Student: The target is a DinB-like domain-containing protein from Bacillales, with this sequence: MFEQELLPTLQTARSRYQDALVELVEAELGWKLAPGSNSIGFLIHHIAEVEYRFCMMFFGRAIPSDITLTTIGPVKDEGNFTDLSALLAFKDTAYHHLLDSLAALPKDAWDIPCEAPIATLTPRQALGRLIYHMGYHGGQIGLIRKYGGPQ

The starting minibinder has 77 residues: MSEEELQLLLDMAESFRQDEADQFDDYMAAGDKAAAREILRQLKEMISNRETLFGVSAEDLAHFQASRDRMEALVNQ

Computed backbone of the complex, before any changes:
Amino acid sequence: MFEQELLPTLQTARSRYQDALVELVEAELGWKLAPGSNSIGFLIHHIAEVEYRFCMMFFGRAIPSDITLTTIGPVKDEGNFTDLSALLAFKDTAYHHLLDSLAALPKDAWDIPCEAPIATLTPRQALGRLIYHMGYHGGQIGLIRKYGGPQ
Amino acid sequence: MSEEELQLLLDMAESFRQDEADQFDDYMAAGDKAAAREILRQLKEMISNRETLFGVSAEDLAHFQASRDRMEALVNQ
């Protein structure tokens, strides 16, 4: 069900996000569009954290005990996301966790609403919202690479 | 769901509120009021779910409600 009906849709969106990261170098991770906005490194980390959060809220998977979320409460970009290798590993680990969670979700659960603090959504609706979130921030990364720069 | 997991979910709402406020401002600056109104709808649902389904107090919701009131005023100008 997921692998045949929804995975191709997710992969289409993911490929556009991955396109925004082509040839990304560590020096770019601190780039922003403007002072006080979010850096590329922060946005990559944030996309991955939201994947873990949606798995807990809508896809039936607790956050692994070895994963620490850093976006609880008021979140500010304090320049902490500057190690490219670690950041890309976190990005890939979060996405594999997402894929595993979606693949394990029972067929009958996909259209049953989940009541979460942020919204009441079926898993199908939540996946659509998650895809939009990835694309929105992926677009921000693309604009920073084109028009932004070092701070 | 453990009590700690529930509290983590409730604490995450602040991060989503900040994301939504930033997105609302971006859409308003771009002149896309339809997208801005969708952000406002999502915030209203977040407030309602936290209050009616998760029992969050008015004190803990106050800055969410302030964000809603600001967005409503701006988008209806």

Where do they meet?

Tutor: Binder helix 1 lies across the target's helices and its loop around I72, setting F16 against target V50, R53, F54, M57 and I118. Binder helix 2 follows the target stretch from E115 to T120. All structures and binding effects here are computed, and none of these binders has been made or assayed. Each design mutates the best one so far, which we call the template.

Student: What does A13→N do?

Tutor: It is predicted to weaken binding greatly. In helix 1, A13 only grazes target I118, and with asparagine the binder has no reliable placement. That slight original contact does not explain so large an effect.

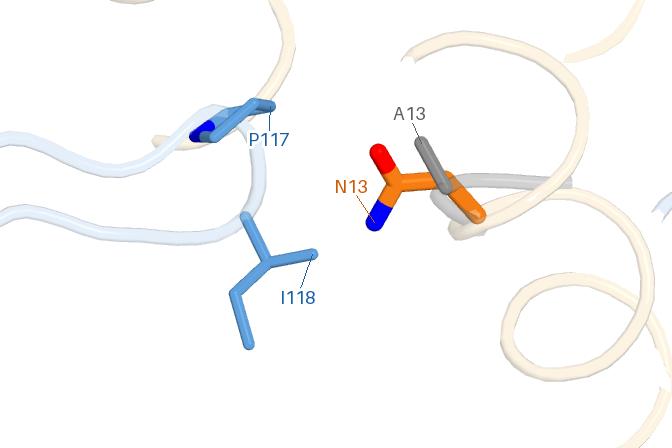
A13→N overlaid on the template's pose near target P117 and I118, with the old side chain gray, the new one orange and target residues blue. Each close-up shows one of several predicted models, with close polar atoms joined by dashes; the text follows the consensus of the predictions, so the two can differ.

Student: How about Q18→K?

Tutor: It is predicted to be tolerated, with no real gain, so the template stays. Q18 in helix 1 has no steady partner, and lysine merely brushes target G73 and P74. Binder E14 and S15 lose contacts with that same loop.

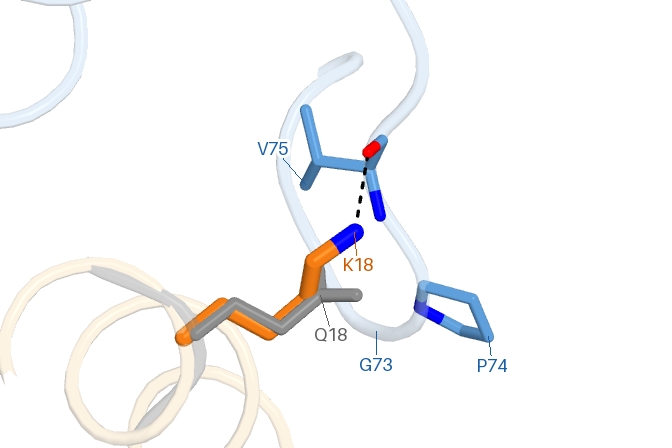
Q18→K beside target G73, P74 and V75.

Student: And Y27→V?

Tutor: This design is predicted to bind more weakly. From helix 1, Y27 hydrogen-bonds to target Y132 and rests against target Y136. Valine keeps neither contact, probably because it is too short. Binder L8 and S15 also lose contacts with the target's I72 loop.

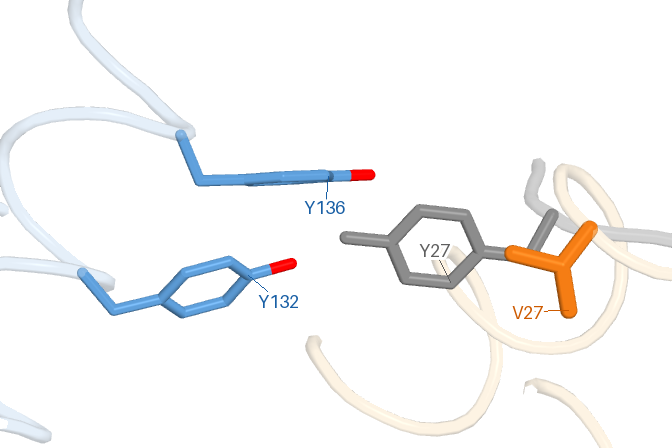
Y27→V with target Y132 and Y136.

Student: What happens with S15→K and F54→K together?

Tutor: The modelled interface deteriorates sharply. S15 in helix 1 hydrogen-bonds to the backbone of target T71 and G73, while binder F54 in helix 2 covers target E115, A116 and P117. With both lysines, no convincing complex emerges. Crowding at 15 or lost aromatic packing at 54 could be responsible.

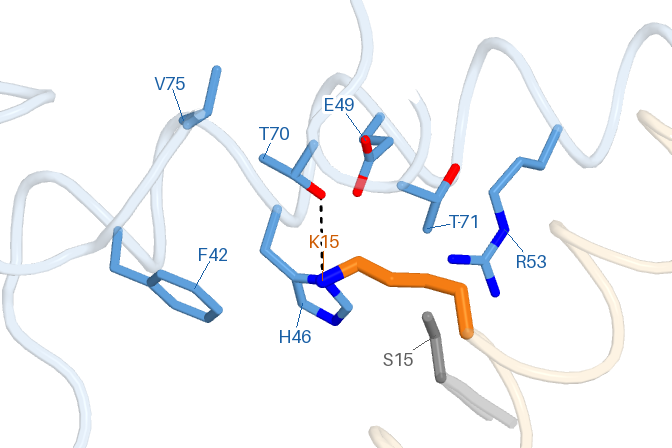
S15→K among target H46, E49, R53 and T71.

Student: What about N49→D?

Tutor: It is expected to reduce affinity severely. N49 in helix 2 hydrogen-bonds to target T120 and the backbone of target A116 and A119, whereas the aspartate design finds no dependable pose. Aspartate is similar in shape but carries a charge and lacks the amide's hydrogen-bond donor, which this stretch of backbone probably needs.

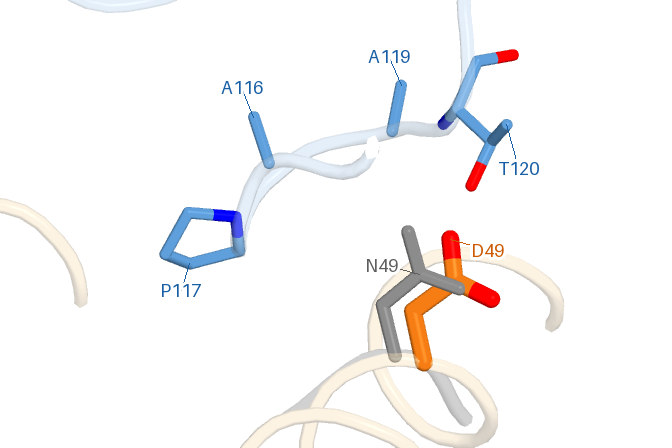
N49→D overlaid on the template's pose, with target A116, P117, A119 and T120.

Student: How do Q23→W and E45→Y fare?

Tutor: The pair is predicted to be very damaging. Q23 in helix 1 leans on target Y136, and E45 in helix 2 meets target A119 and bonds to the backbone of target T120. After mutation, the binder's position is uncertain. The large rings may not fit, but neither can be blamed individually.

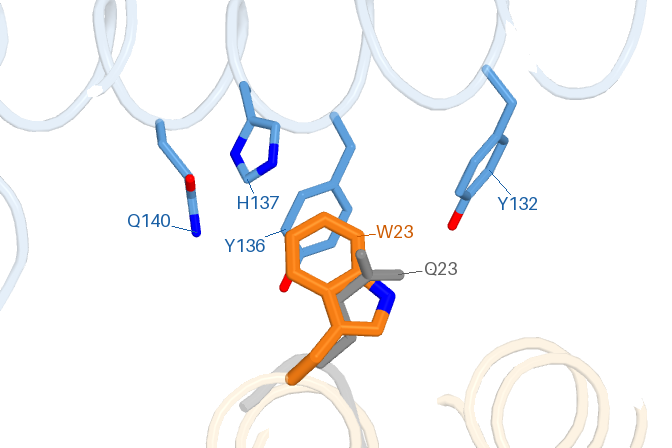
Q23→W overlaid on the template's pose, near target Y132, Y136, H137 and Q140.

Student: What comes of E20→Y?

Tutor: The modelled interface improves, and this design becomes the template. E20 in helix 1 forms a salt bridge with target R129, while tyrosine only lightly touches that arginine and target I118. Binder Q42 and S15 each lose a hydrogen bond too, so the contacts do not explain the gain. Perhaps an uncharged ring is easier to shield from water beside the isoleucine.

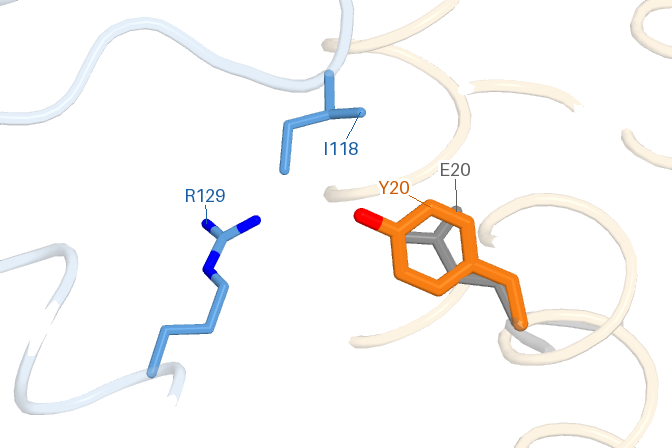
E20→Y next to target I118 and R129.

Student: And Q23→E with R50→M?

Tutor: Together they are predicted to strengthen binding, and both join Y20 in the template. Glutamate keeps the contact with target Y136, while methionine in helix 2 touches target P117 more lightly than arginine does. Binder Y20 and Q42 gain hydrogen bonds to target R129. A more negative binder may suit the site's arginines, though the two mutations' shares are unknown.

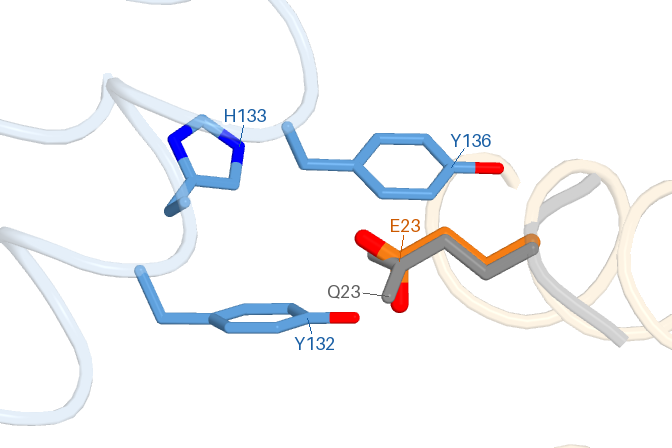
Q23→E with target Y132, H133 and Y136.

Student: What is the effect of L8→F?

Tutor: Predicted binding is essentially unchanged, so leucine stays. In this template L8, early in helix 1, has no consistent target contact. Phenylalanine reaches target M56, showing that an added hydrophobic contact need not make a better design.

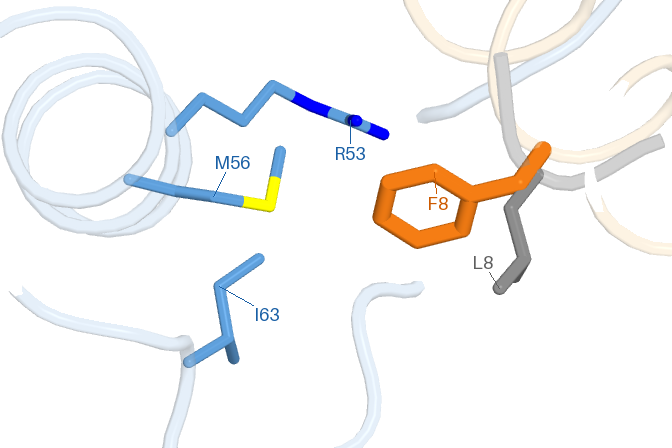
L8→F near target R53, M56 and I63.

Student: What about A13→N combined with L53→K?

Tutor: This design is predicted to bind more tightly, and both mutations enter the template. Where A13 has no steady partner, N13 lies against target P117 and hydrogen-bonds to its backbone. In helix 2, lysine keeps leucine's packing against target E115 and adds a salt bridge. A13→N alone is predicted to harm the starting design, so its effect may depend on the lysine or the intervening mutations. Neither change can take sole credit.

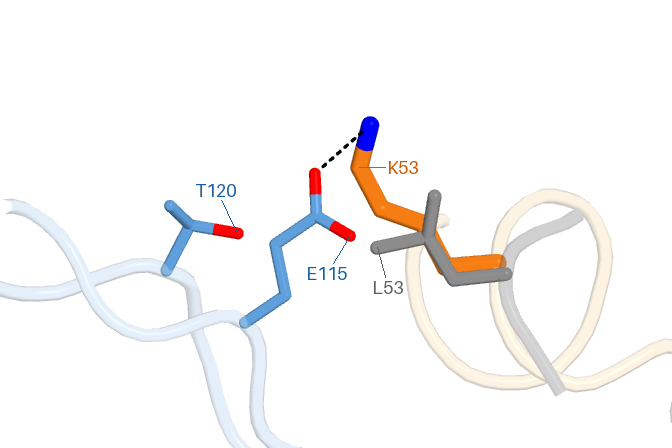
L53→K beside target E115 and T120.

Student: How do D19→F and F54→I turn out?

Tutor: They are expected to reduce affinity drastically. D19 in helix 1 now hydrogen-bonds to target H46, H133 and H137, and binder F54 still spans target E115 to P117. The mutant cannot be placed with confidence. Phenylalanine cannot supply those bonds, and isoleucine lacks a flat ring, so either loss could matter.

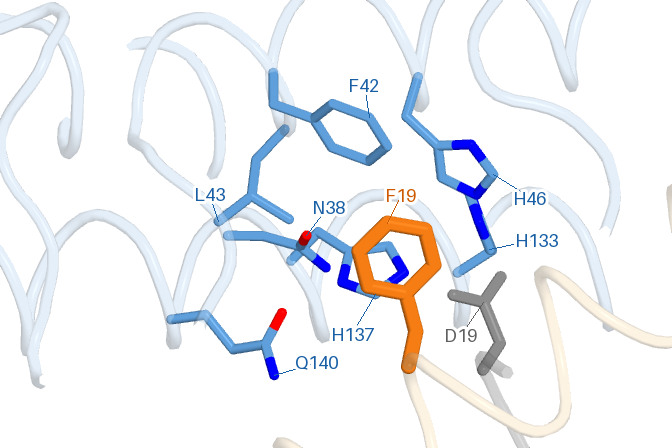
D19→F among target H46, H133, H137 and Q140.

Student: And D11→L with K53→H?

Tutor: Much weaker binding is predicted. In helix 1, D11 contacts target I72 and G73, with a backbone-to-backbone hydrogen bond to the glycine. Leucine retains only the isoleucine contact. Histidine still meets target E115, but without the salt bridge, as fits a mostly uncharged side chain. Both polar losses may contribute.

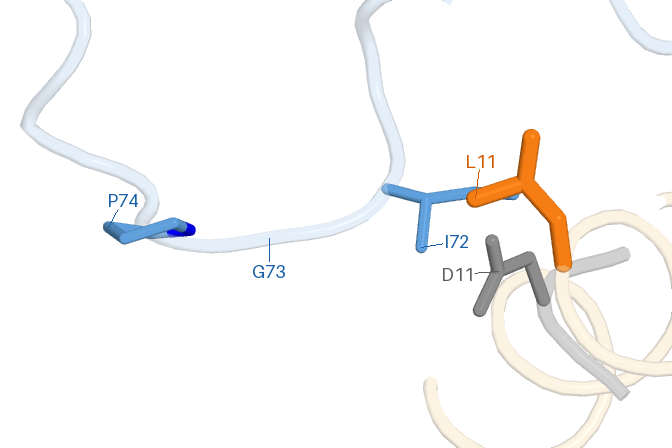
D11→L at target I72, G73 and P74.

Student: What does N13→H do?

Tutor: The modelled interface deteriorates badly. The bond to target P117 disappears, and the binder adopts a different pose, with histidine against target L33. The ring may fit poorly in the space that asparagine occupies.

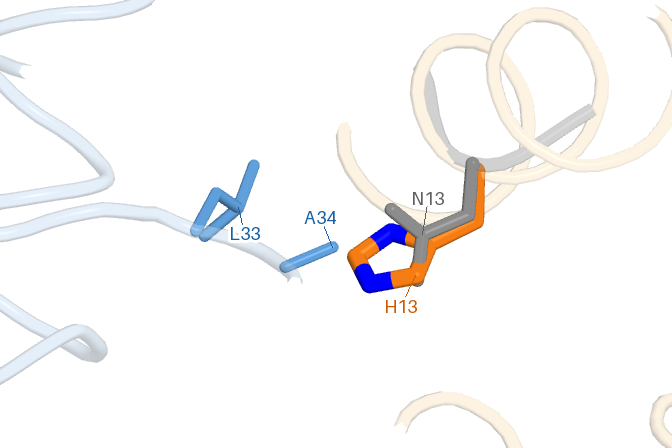
N13→H near target L33 and A34, with the template overlaid on the new pose.

Student: How about D11→E?

Tutor: It is predicted to be highly damaging. Glutamate loses aspartate's backbone bond to target G73 and only skims target I72, while binder M12 slips from target L69 and I72. Since the charge is unchanged, side-chain length or shape seems to influence how the helix seats against this loop.

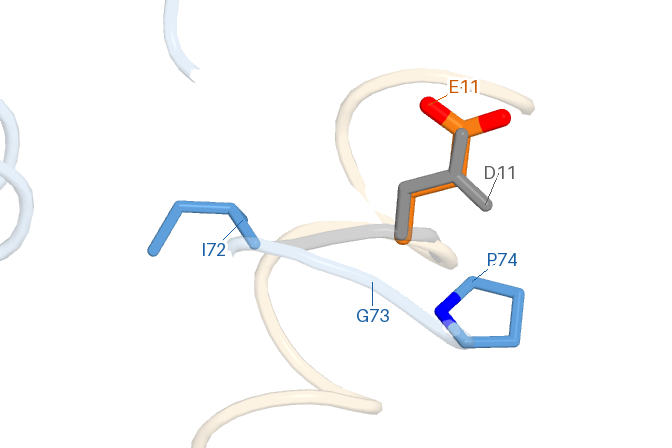
D11→E alongside target I72, G73 and P74.

Student: What follows from S15→E and Y27→F?

Tutor: The pair is predicted to weaken binding substantially. In this template, S15 bonds to target R53 and touches target I72. Glutamate makes a salt bridge with that arginine and a hydrogen bond to target H46, but sits close to negatively charged target E49. Phenylalanine, lacking a hydroxyl, loses the bond to target Y132. Repulsion, the lost bond or the accompanying shift in binder M12's contacts may outweigh the gains.

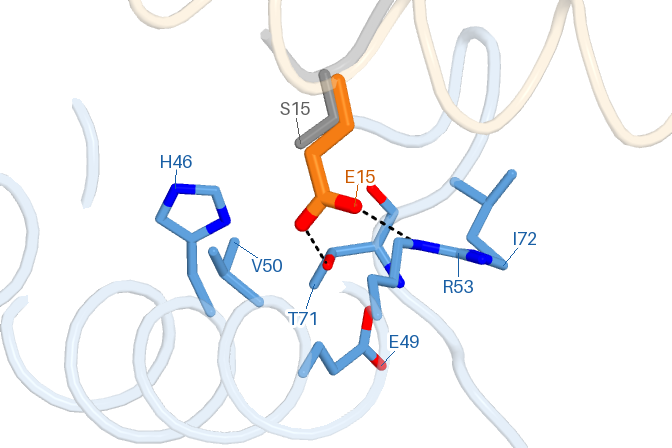
S15→E among target H46, E49, R53 and T71.

Student: And F16→Q with D19→Q?

Tutor: Expected affinity falls steeply. F16 fills the largely hydrophobic patch around target V50, F54, M57 and I118, and D19 engages the target histidines. With glutamines there, no clear binding mode remains. Losing either the ring or the carboxylate could plausibly unseat helix 1.

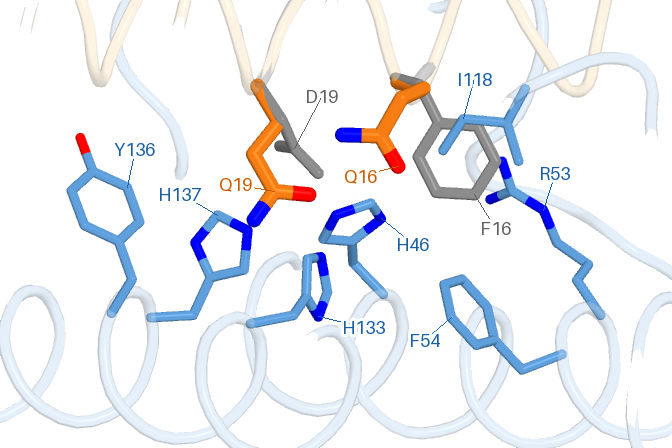
F16→Q and D19→Q overlaid on the template's pose, with target H46, F54, I118, H133 and H137.

Student: What about N13→M with S15→L?

Tutor: This design is predicted to bind far more weakly. N13 and S15 hydrogen-bond to target P117 and R53 respectively, and with hydrophobic replacements the binder has no trustworthy placement. Lost polar groups or added bulk are possible causes.

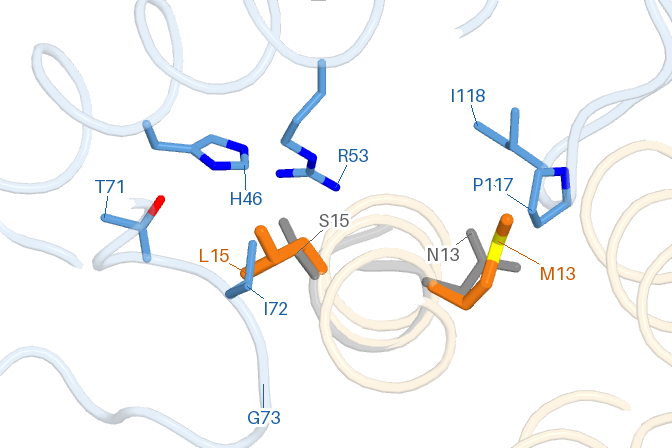
N13→M and S15→L overlaid on the template's pose, near target R53, I72, P117 and I118.

Student: How does L8→D fare?

Tutor: The modelled interface deteriorates markedly. Here L8 lightly touches target L69 and I72, whereas aspartate makes no lasting contact, and binder M12 loses target L69. Binder S15 regains backbone bonds to the loop, evidently without compensating. Since phenylalanine is tolerated in an earlier template, a charge beside this hydrophobic surface may be the problem.

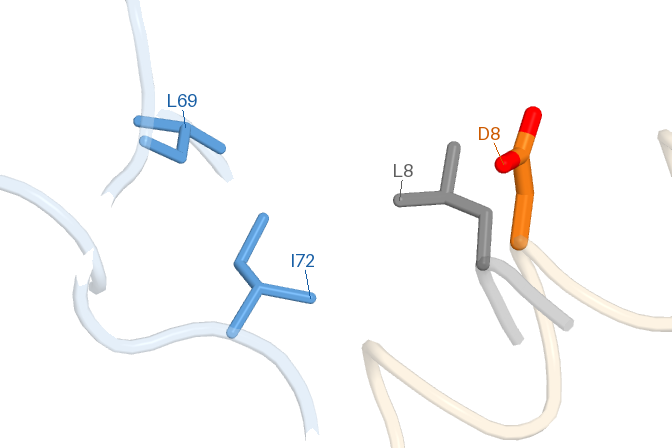
L8→D near target L69 and I72.

Student: Which design is best overall?

Tutor: The one carrying A13→N, E20→Y, Q23→E, R50→M and L53→K. Its interface is confidently modelled, and it is predicted to bind much more tightly than the start. Its sequence is: MSEEELQLLLDMNESFRQDYADEFDDYMAAGDKAAAREILRQLKEMISNMETKFGVSAEDLAHFQASRDRMEALVNQ

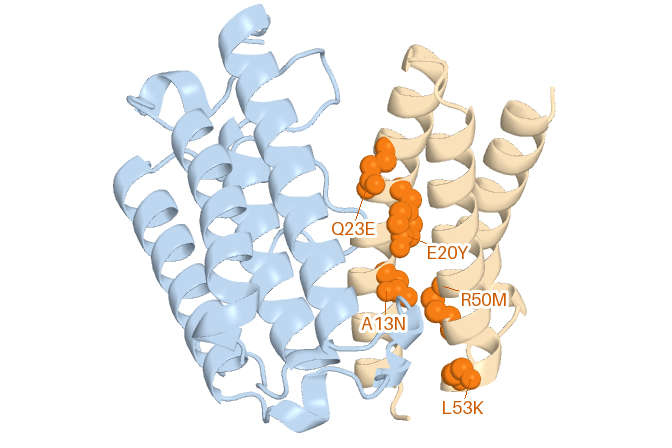
The whole final complex, with the target pale blue, the binder pale orange and side chains that differ from the start as orange spheres.

Student: So what does this target want from a binder?

Tutor: On helix 1, the predictions favor a hydrophobic center with closely fitted polar residues around it. M12 and F16 cover the surface around target R53, D19 meets the target histidines, D11 sits against the target's I72 loop, and Y27 bonds to target Y132. Position 15 seems to suit a small serine, and tyrosine is preferred to glutamate at 20. N13 and E23 supply further hydrogen bonds in the final combination.

On helix 2, they favor an amide at 49 for the target backbone, lysine at 53 opposite target E115, and an aromatic ring at 54 over target P117. Single mutations support the choices at 11, 20, 27 and 49, while those at 12, 15, 16, 19, 23, 53 and 54 rest on contacts or paired changes.

The predictions argue against aspartate at 8 or 49, glutamate at 11, histidine at 13 and valine at 27, and probably against larger side chains at 15. They also favor judging each mutation in its own template, because a change that is damaging in one setting can belong to a better design in another.